User: What chemical problem does a site on this bacterial DUF1801 domain-containing protein pose for a 70-residue minibinder?

Target: MTTDAVAALLEDIRVLGENQHQLVQTVRMHLCHLFPAIKEEVKYGGIVFSQDGPFCGVYAYTQHVSVELSQGAKIRDAWGFLQGSGQFRRHLKLRCMADVAQQHLDDYLLLAYQATKH

Starting binder: RTVREKARESYDEVVEETGLSLAQIERIFEFAIAQGLLDDSNDEDEVAEALSRLAASADDDPELRAVVAQ

Modelled complex:
């Protein structure tokens, strides 16, 4: 499941911060649970996730983890947590573990995948 | 403030942190905009961090390596 490149990136993220490492690992676990056949690839200094094409990515910053949704602009944002103003992409900012549930991560991940199919 | 204005305020710091030229950092910024990795919703700190992250990963990312090599 984890490639050498992903493992190396995760160690770089651990050096950046244990909170960011924990959040990235949590996002990965949620994606693997929701999408058992998901593929991971290191790109742009983060992890891009693909099932029938790429649909999201995760990027660590010093104060948060960003979950980027490739077609997030197509999502009707019922909870109001999506950020971004571009033509296609939106993102969630996760600052702590509680944000995973509070910002409805699993719901957004499912919607992000569905957005790539329509 | 636009993401371009935020990026310009960060360029000297990013150049110092990465050792890349200003022209290389500008190309990385334009790549980030084209890919949708940055937009106006990003604050100054996020823009600087994204530019530094992209620059640091360029040797291992073929698309970024090509951008930096221009």

Expert: The site mixes aromatic rings, charges and loop backbone, so a binder must cover greasy surface while satisfying polar groups. The starting design surrounds target Tyr44 with Phe31, Leu37, Leu54 and Leu64, and sets its third helix against target Tyr61 and Thr62. All structures and binding effects here are computed, not measured.

User: Take aspartate in place of Gly36, leucine in place of Asp61 and histidine in place of Glu63. Is binding increased, decreased or unchanged?

Expert: Predicted binding is sharply decreased, with no reliable pose. Binder Asp61 and Glu63 originally hydrogen-bond to target Tyr44, and Glu63 pairs with target Lys43. Removing both acids plausibly undermines that patch, though the replacement at loop residue Gly36 may contribute. The starting design remains the parent sequence.

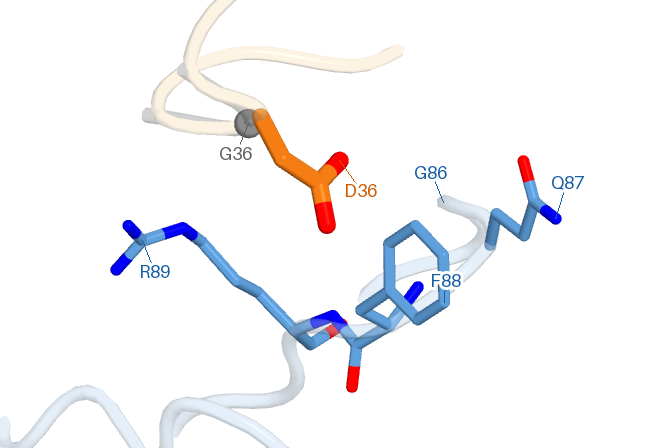
Aspartate in place of Gly36, overlaid on the earlier pose near target Phe88 and Arg89, with the old side chain gray, the new orange and the target blue. The close-ups each come from a single predicted structure, whose polar contacts are dashed; some don't hold up in repeat predictions, and the text doesn't count them.

User: Is lysine in place of Leu22 a gain-of-binding variant?

Expert: No, predicted binding is about neutral. Neither residue at this second-helix position keeps contact with the target, and the parent sequence stays.

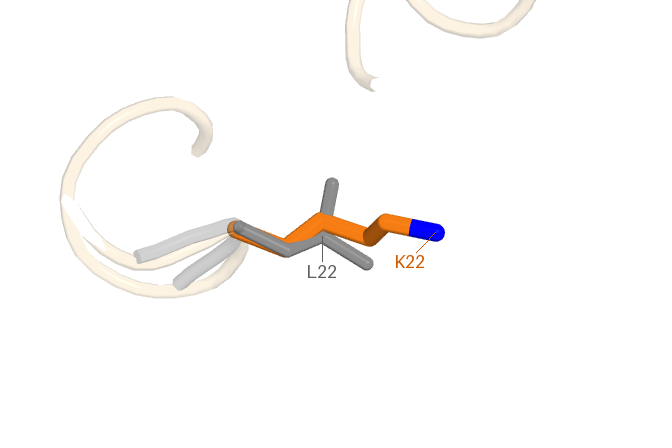
Lysine in place of Leu22, with no target residue close enough to draw.

User: Do phenylalanine in place of Tyr11, aspartate in place of Ser41 and glutamine in place of Ala50 tighten or loosen the complex?

Expert: They loosen the modelled complex, leaving its pose uncertain, and are dropped. In the parent sequence, Ser41 rests against target Gly84, Ala50 grazes target Tyr61 and Tyr11 makes no lasting contact. Added charge or bulk may fit poorly, but the effects cannot be separated.

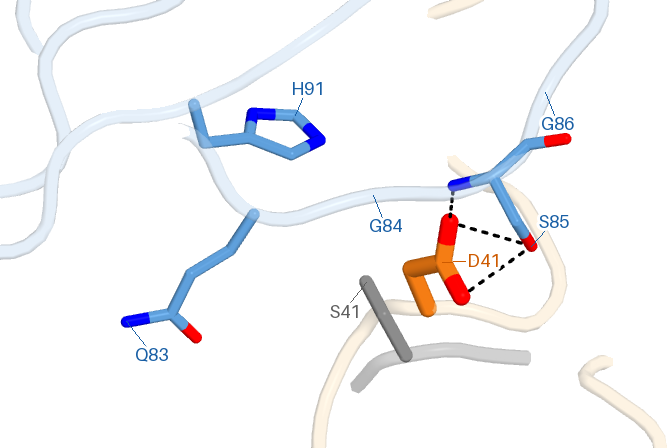
Aspartate in place of Ser41, near target Gly84, Ser85 and His91.

User: True or false: asparagine in place of both Gln35 and Gly36, with isoleucine in place of Ser41, would boost affinity.

Expert: False; predicted affinity falls steeply, no dependable pose emerges, and the parent sequence stands. Binder Gln35 hydrogen-bonds to target Tyr44 and, through its backbone, to target Arg89. Asparagine may be too short to reach Tyr44, while the other replacements could distort the binder's loop.

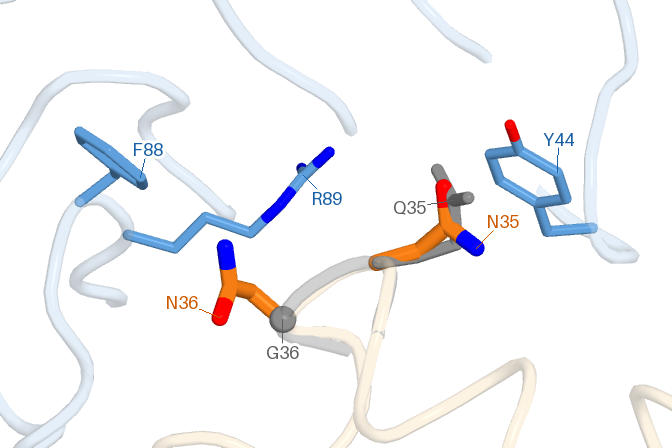
Asparagine in place of Gln35 and Gly36, overlaid on the earlier pose near target Tyr44 and Arg89.

User: Compared with the parent sequence, do methionine in place of Gln35 and arginine in place of Asn42 improve binding?

Expert: Yes, predicted binding improves, and both carry forward. Binder Asn42 only brushes target His91, whereas arginine lies against it, hydrogen-bonds to it and forms a salt bridge with target Glu68. Met35 trades the hydrogen bond to target Tyr44 for nonpolar contact. Elsewhere, binder Asp61 pairs with target Lys43, while binder Asp39 loses its bonds to target loop backbone. Arginine's reach is an appealing explanation, but neither replacement is tested alone.

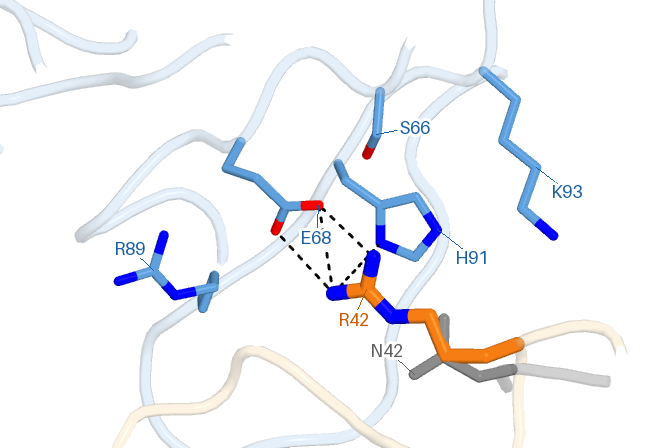
Arginine in place of Asn42, near target Glu68 and His91.

User: How would you classify the effect of tyrosine in place of Leu20?

Expert: Predicted binding is essentially unchanged. This loop position has no lasting target contact with either residue, and leucine stays.

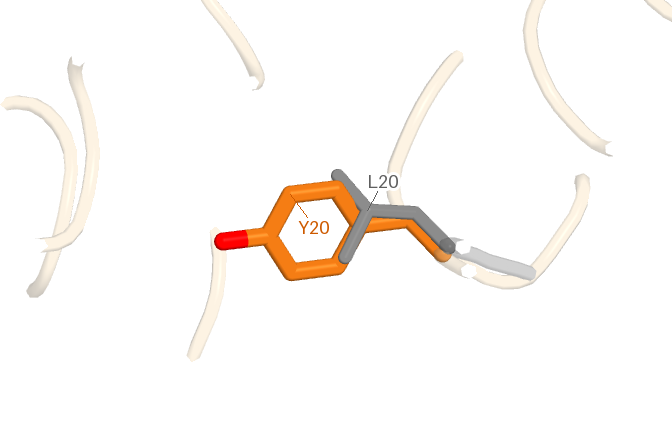
Tyrosine in place of Leu20, with no target residue close enough to draw.

User: Is binding gained with lysine in place of Met35, aspartate in place of Ser41 and histidine in place of Arg42?

Expert: No, the variant is predicted to lose binding and is set aside. Lys35 preserves methionine's contacts, and Asp41 still bonds to target Gly84 but loses a backbone bond to target Lys93. His42, shorter and mostly uncharged, only skims target Glu68 and His91. The missing salt bridge is a likely cause.

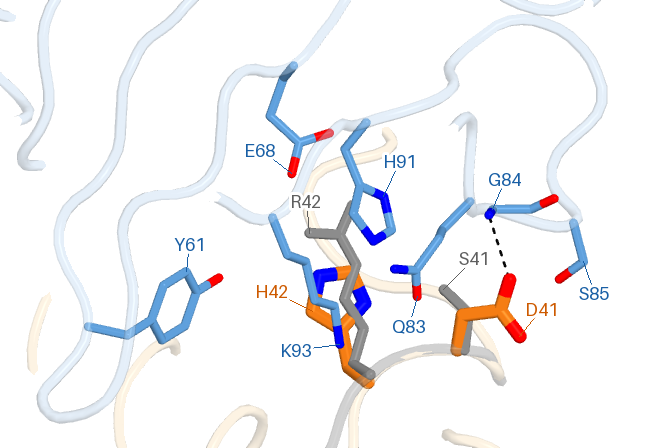
Aspartate in place of Ser41 and histidine in place of Arg42, near target Glu68, Gly84 and His91.

User: Does the complex tighten or loosen with valine in place of Asp40, lysine in place of Arg42 and isoleucine in place of Ser57?

Expert: It loosens greatly in the model, with no trustworthy pose, so none is kept. Lysine retains the charge but lacks the flat guanidinium group that may suit target His91. Isoleucine removes the hydroxyl that bonds to target Gly45's backbone, and valine alters the loop beside target Ser85. Any could be responsible.

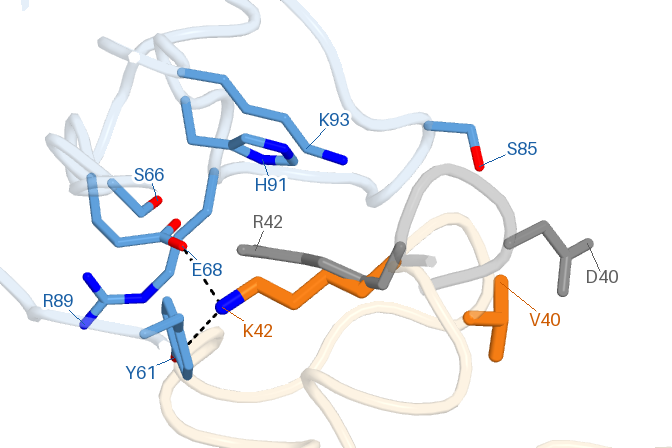
Lysine in place of Arg42 and valine in place of Asp40, near target Glu68, Ser85 and His91.

User: True or false: tyrosine in place of Phe31 and aspartate in place of Glu49 would raise affinity.

Expert: False; predicted affinity drops substantially, and the parent sequence stays. Binder Tyr31 hydrogen-bonds to target Tyr44 instead of lying against it. The shorter Asp49 keeps its hydrogen bonds to target Thr62 but no longer fits snugly against it, and binder Asp61's salt bridge disappears. Polar bonds apparently fail to compensate for lost close contact.

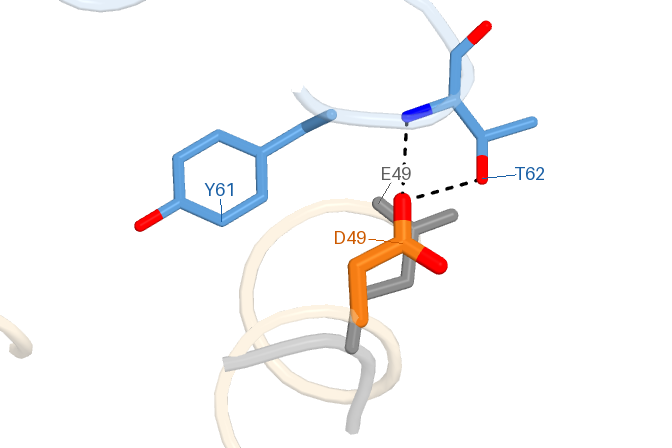
Aspartate in place of Glu49, near target Tyr61 and Thr62.

User: Does valine in place of Ser10 improve on the parent sequence?

Expert: Yes, predicted binding improves, and valine is kept. Neither residue at this first-helix position holds contact with the target. An unfavorable approach between binder Glu46 and target Glu68 disappears, but the contacts do not explain how.

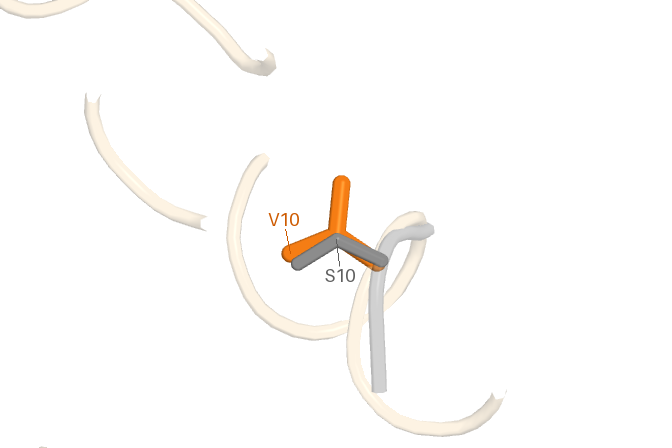
Valine in place of Ser10, with no target residue close enough to draw.

User: Is binding increased, decreased or unchanged by tyrosine in place of Asp40?

Expert: It is greatly decreased in the prediction, so aspartate stays. Binder Asp40's backbone hydrogen-bonds to target Ser85, which tyrosine hardly reaches. Since the lost bond belongs to the backbone, aspartate probably helps shape the loop.

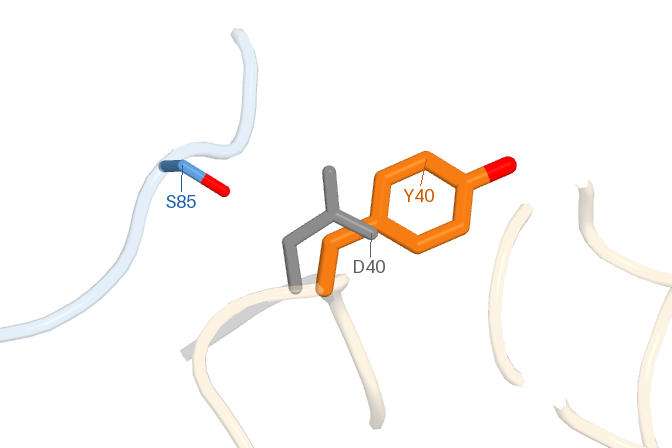
Tyrosine in place of Asp40, near target Ser85.

User: Do lysine in place of Met35 and alanine in place of Ser57 make a gain-of-binding variant?

Expert: Yes, it gains predicted binding and becomes the parent sequence. Lys35 touches target Tyr44 more lightly than methionine, Ala57 stays marginal as serine now is, and binder Asp61 regains its bond to Tyr44's backbone. Alanine may stabilize the third helix. The result also suggests that lysine is not what weakens the earlier His42 variant.

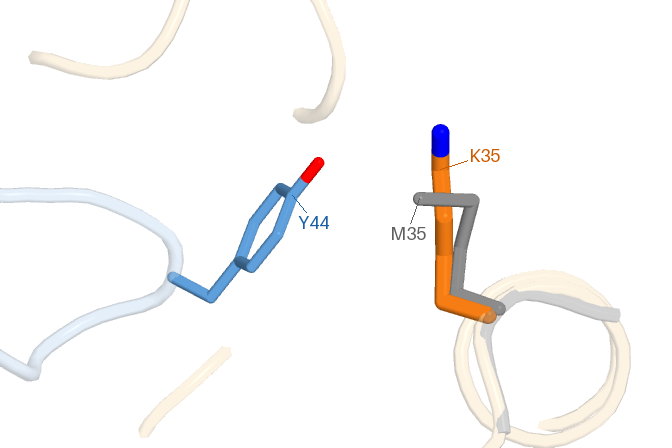
Lysine in place of Met35, near target Tyr44.

User: Do lysine in place of Glu17, tyrosine in place of Leu20 and glutamine in place of Asp45 tighten or loosen the complex?

Expert: They tighten the modelled complex, and all carry forward. The longer Gln45, in the third helix, makes a hydrogen bond to target Thr62 that aspartate lacks. That may explain the gain, since the other positions stay off the interface and Tyr20 alone is neutral earlier, though Lys17 could act indirectly.

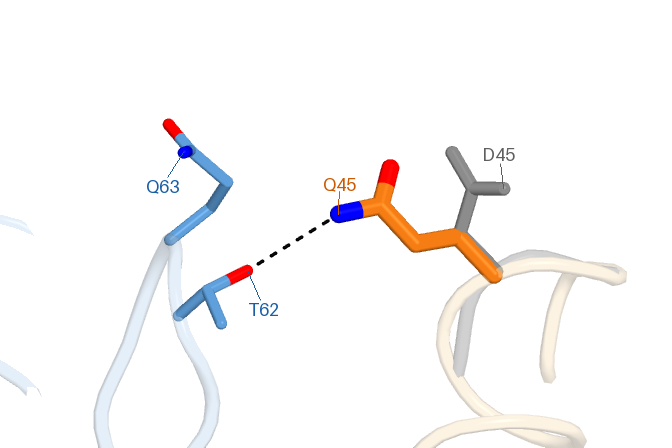
Glutamine in place of Asp45, near target Thr62 and Gln63.

User: True or false: isoleucine in place of Gln45 and valine in place of Arg53 would boost affinity.

Expert: False; predicted affinity goes down, and both are discarded. Ile45 loses the bond to target Thr62. Val53 still meets target Gly45 but exchanges target Tyr59 for Tyr61, while binder Glu46 loses its contact with Tyr61 and its hydrogen bond to target His64. Both newcomers are beta-branched, which may unsettle the helix.

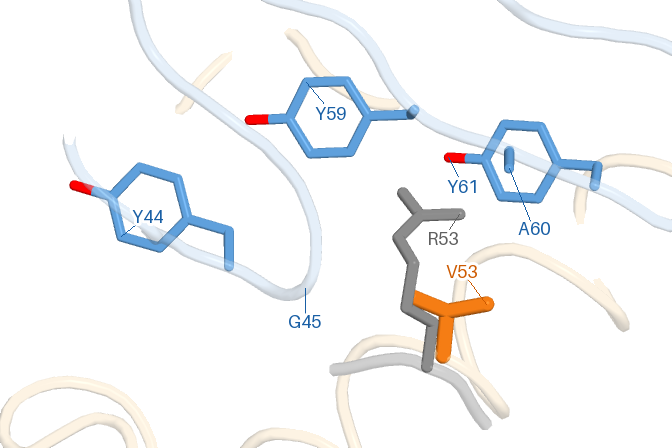
Valine in place of Arg53, near target Gly45, Tyr59 and Tyr61.

User: Against the parent sequence, does binding improve with serine in place of Asp39 and tyrosine in place of Arg42?

Expert: No, predicted binding declines markedly, so neither is kept. Tyr42 still lies against target His91 but offers target Glu68 only a neutral hydrogen bond. Ser39 largely withdraws from target Gly84, and binder Asp40 loses its bond to target Ser85. Lost charge pairing and a displaced loop probably both matter.

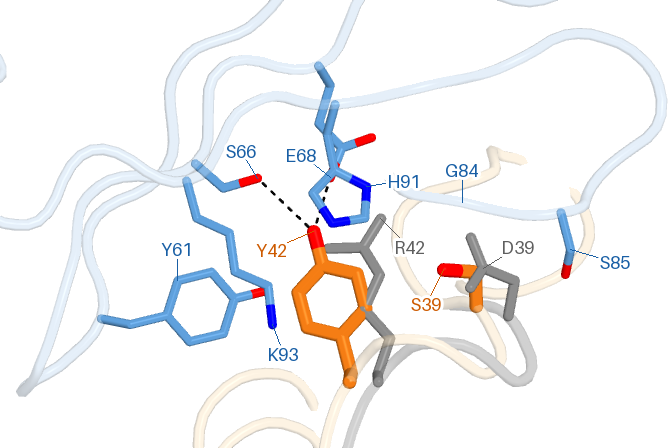
Tyrosine in place of Arg42 and serine in place of Asp39, near target Glu68, Gly84 and His91.

User: How would you classify arginine in place of Glu16, methionine in place of Leu54 and proline in place of Asp59?

Expert: Predicted binding is increased, and all are kept. Met54 sits against target Tyr44 as leucine does, perhaps adapting better to the ring. Arg16 and Pro59 have no lasting target contact, like their predecessors, while binder Asp39 recovers a bond to target Ser85's backbone. No single replacement can take the credit.

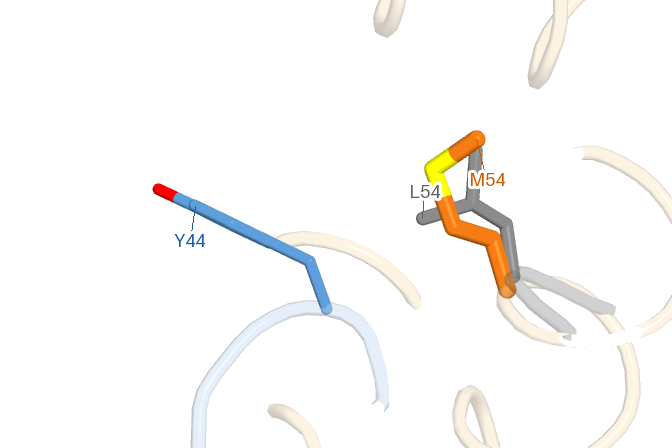
Methionine in place of Leu54, near target Tyr44.

User: Which design is best overall, and what does this target want?

Expert: That last variant, which has a confident modelled interface and is predicted to bind far better than the start.

Final binder: RTVREKAREVYDEVVRKTGYSLAQIERIFEFAIAKGLLDDSRDEQEVAEALSRMAAAAPDDPELRAVVAQ

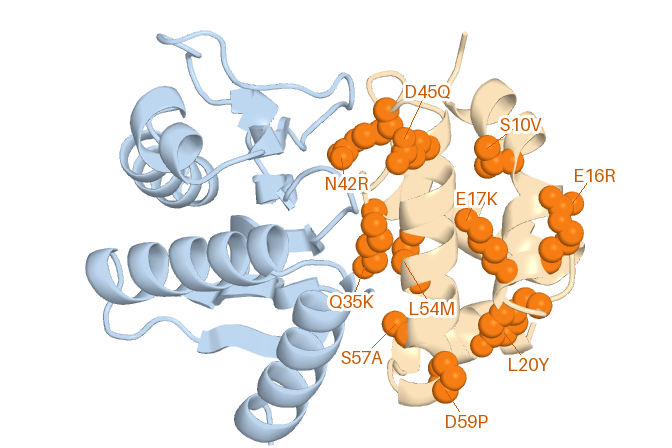
The final complex, with the target pale blue, the binder pale orange and side chains that differ from the start as orange spheres.

The predictions favor enclosing target Tyr44 with nonpolar binder residues Phe31, Leu37, Met54 and Leu64. Binder Asp61 and Glu63 supply its hydrogen bonds, with Glu63 also pairing with target Lys43.

Along the binder's third helix, they favor long side chains: Gln45 and Glu49 for target Thr62, Glu46 for target Tyr61, His64 and Lys93, and Arg53 across target Gly45 and Tyr59. In the binder's loop, they favor Gly36 beside target Arg89, compact Asp39, Asp40 and Ser41 against target Gly84 and Ser85, and Arg42 spanning target Glu68 and His91.

The clearest thing to avoid is tyrosine at binder position 40. Variants that replace Arg42, remove the acids near target Tyr44 or shorten the third helix's contact residues also fare worse in the predictions, although each carries several replacements.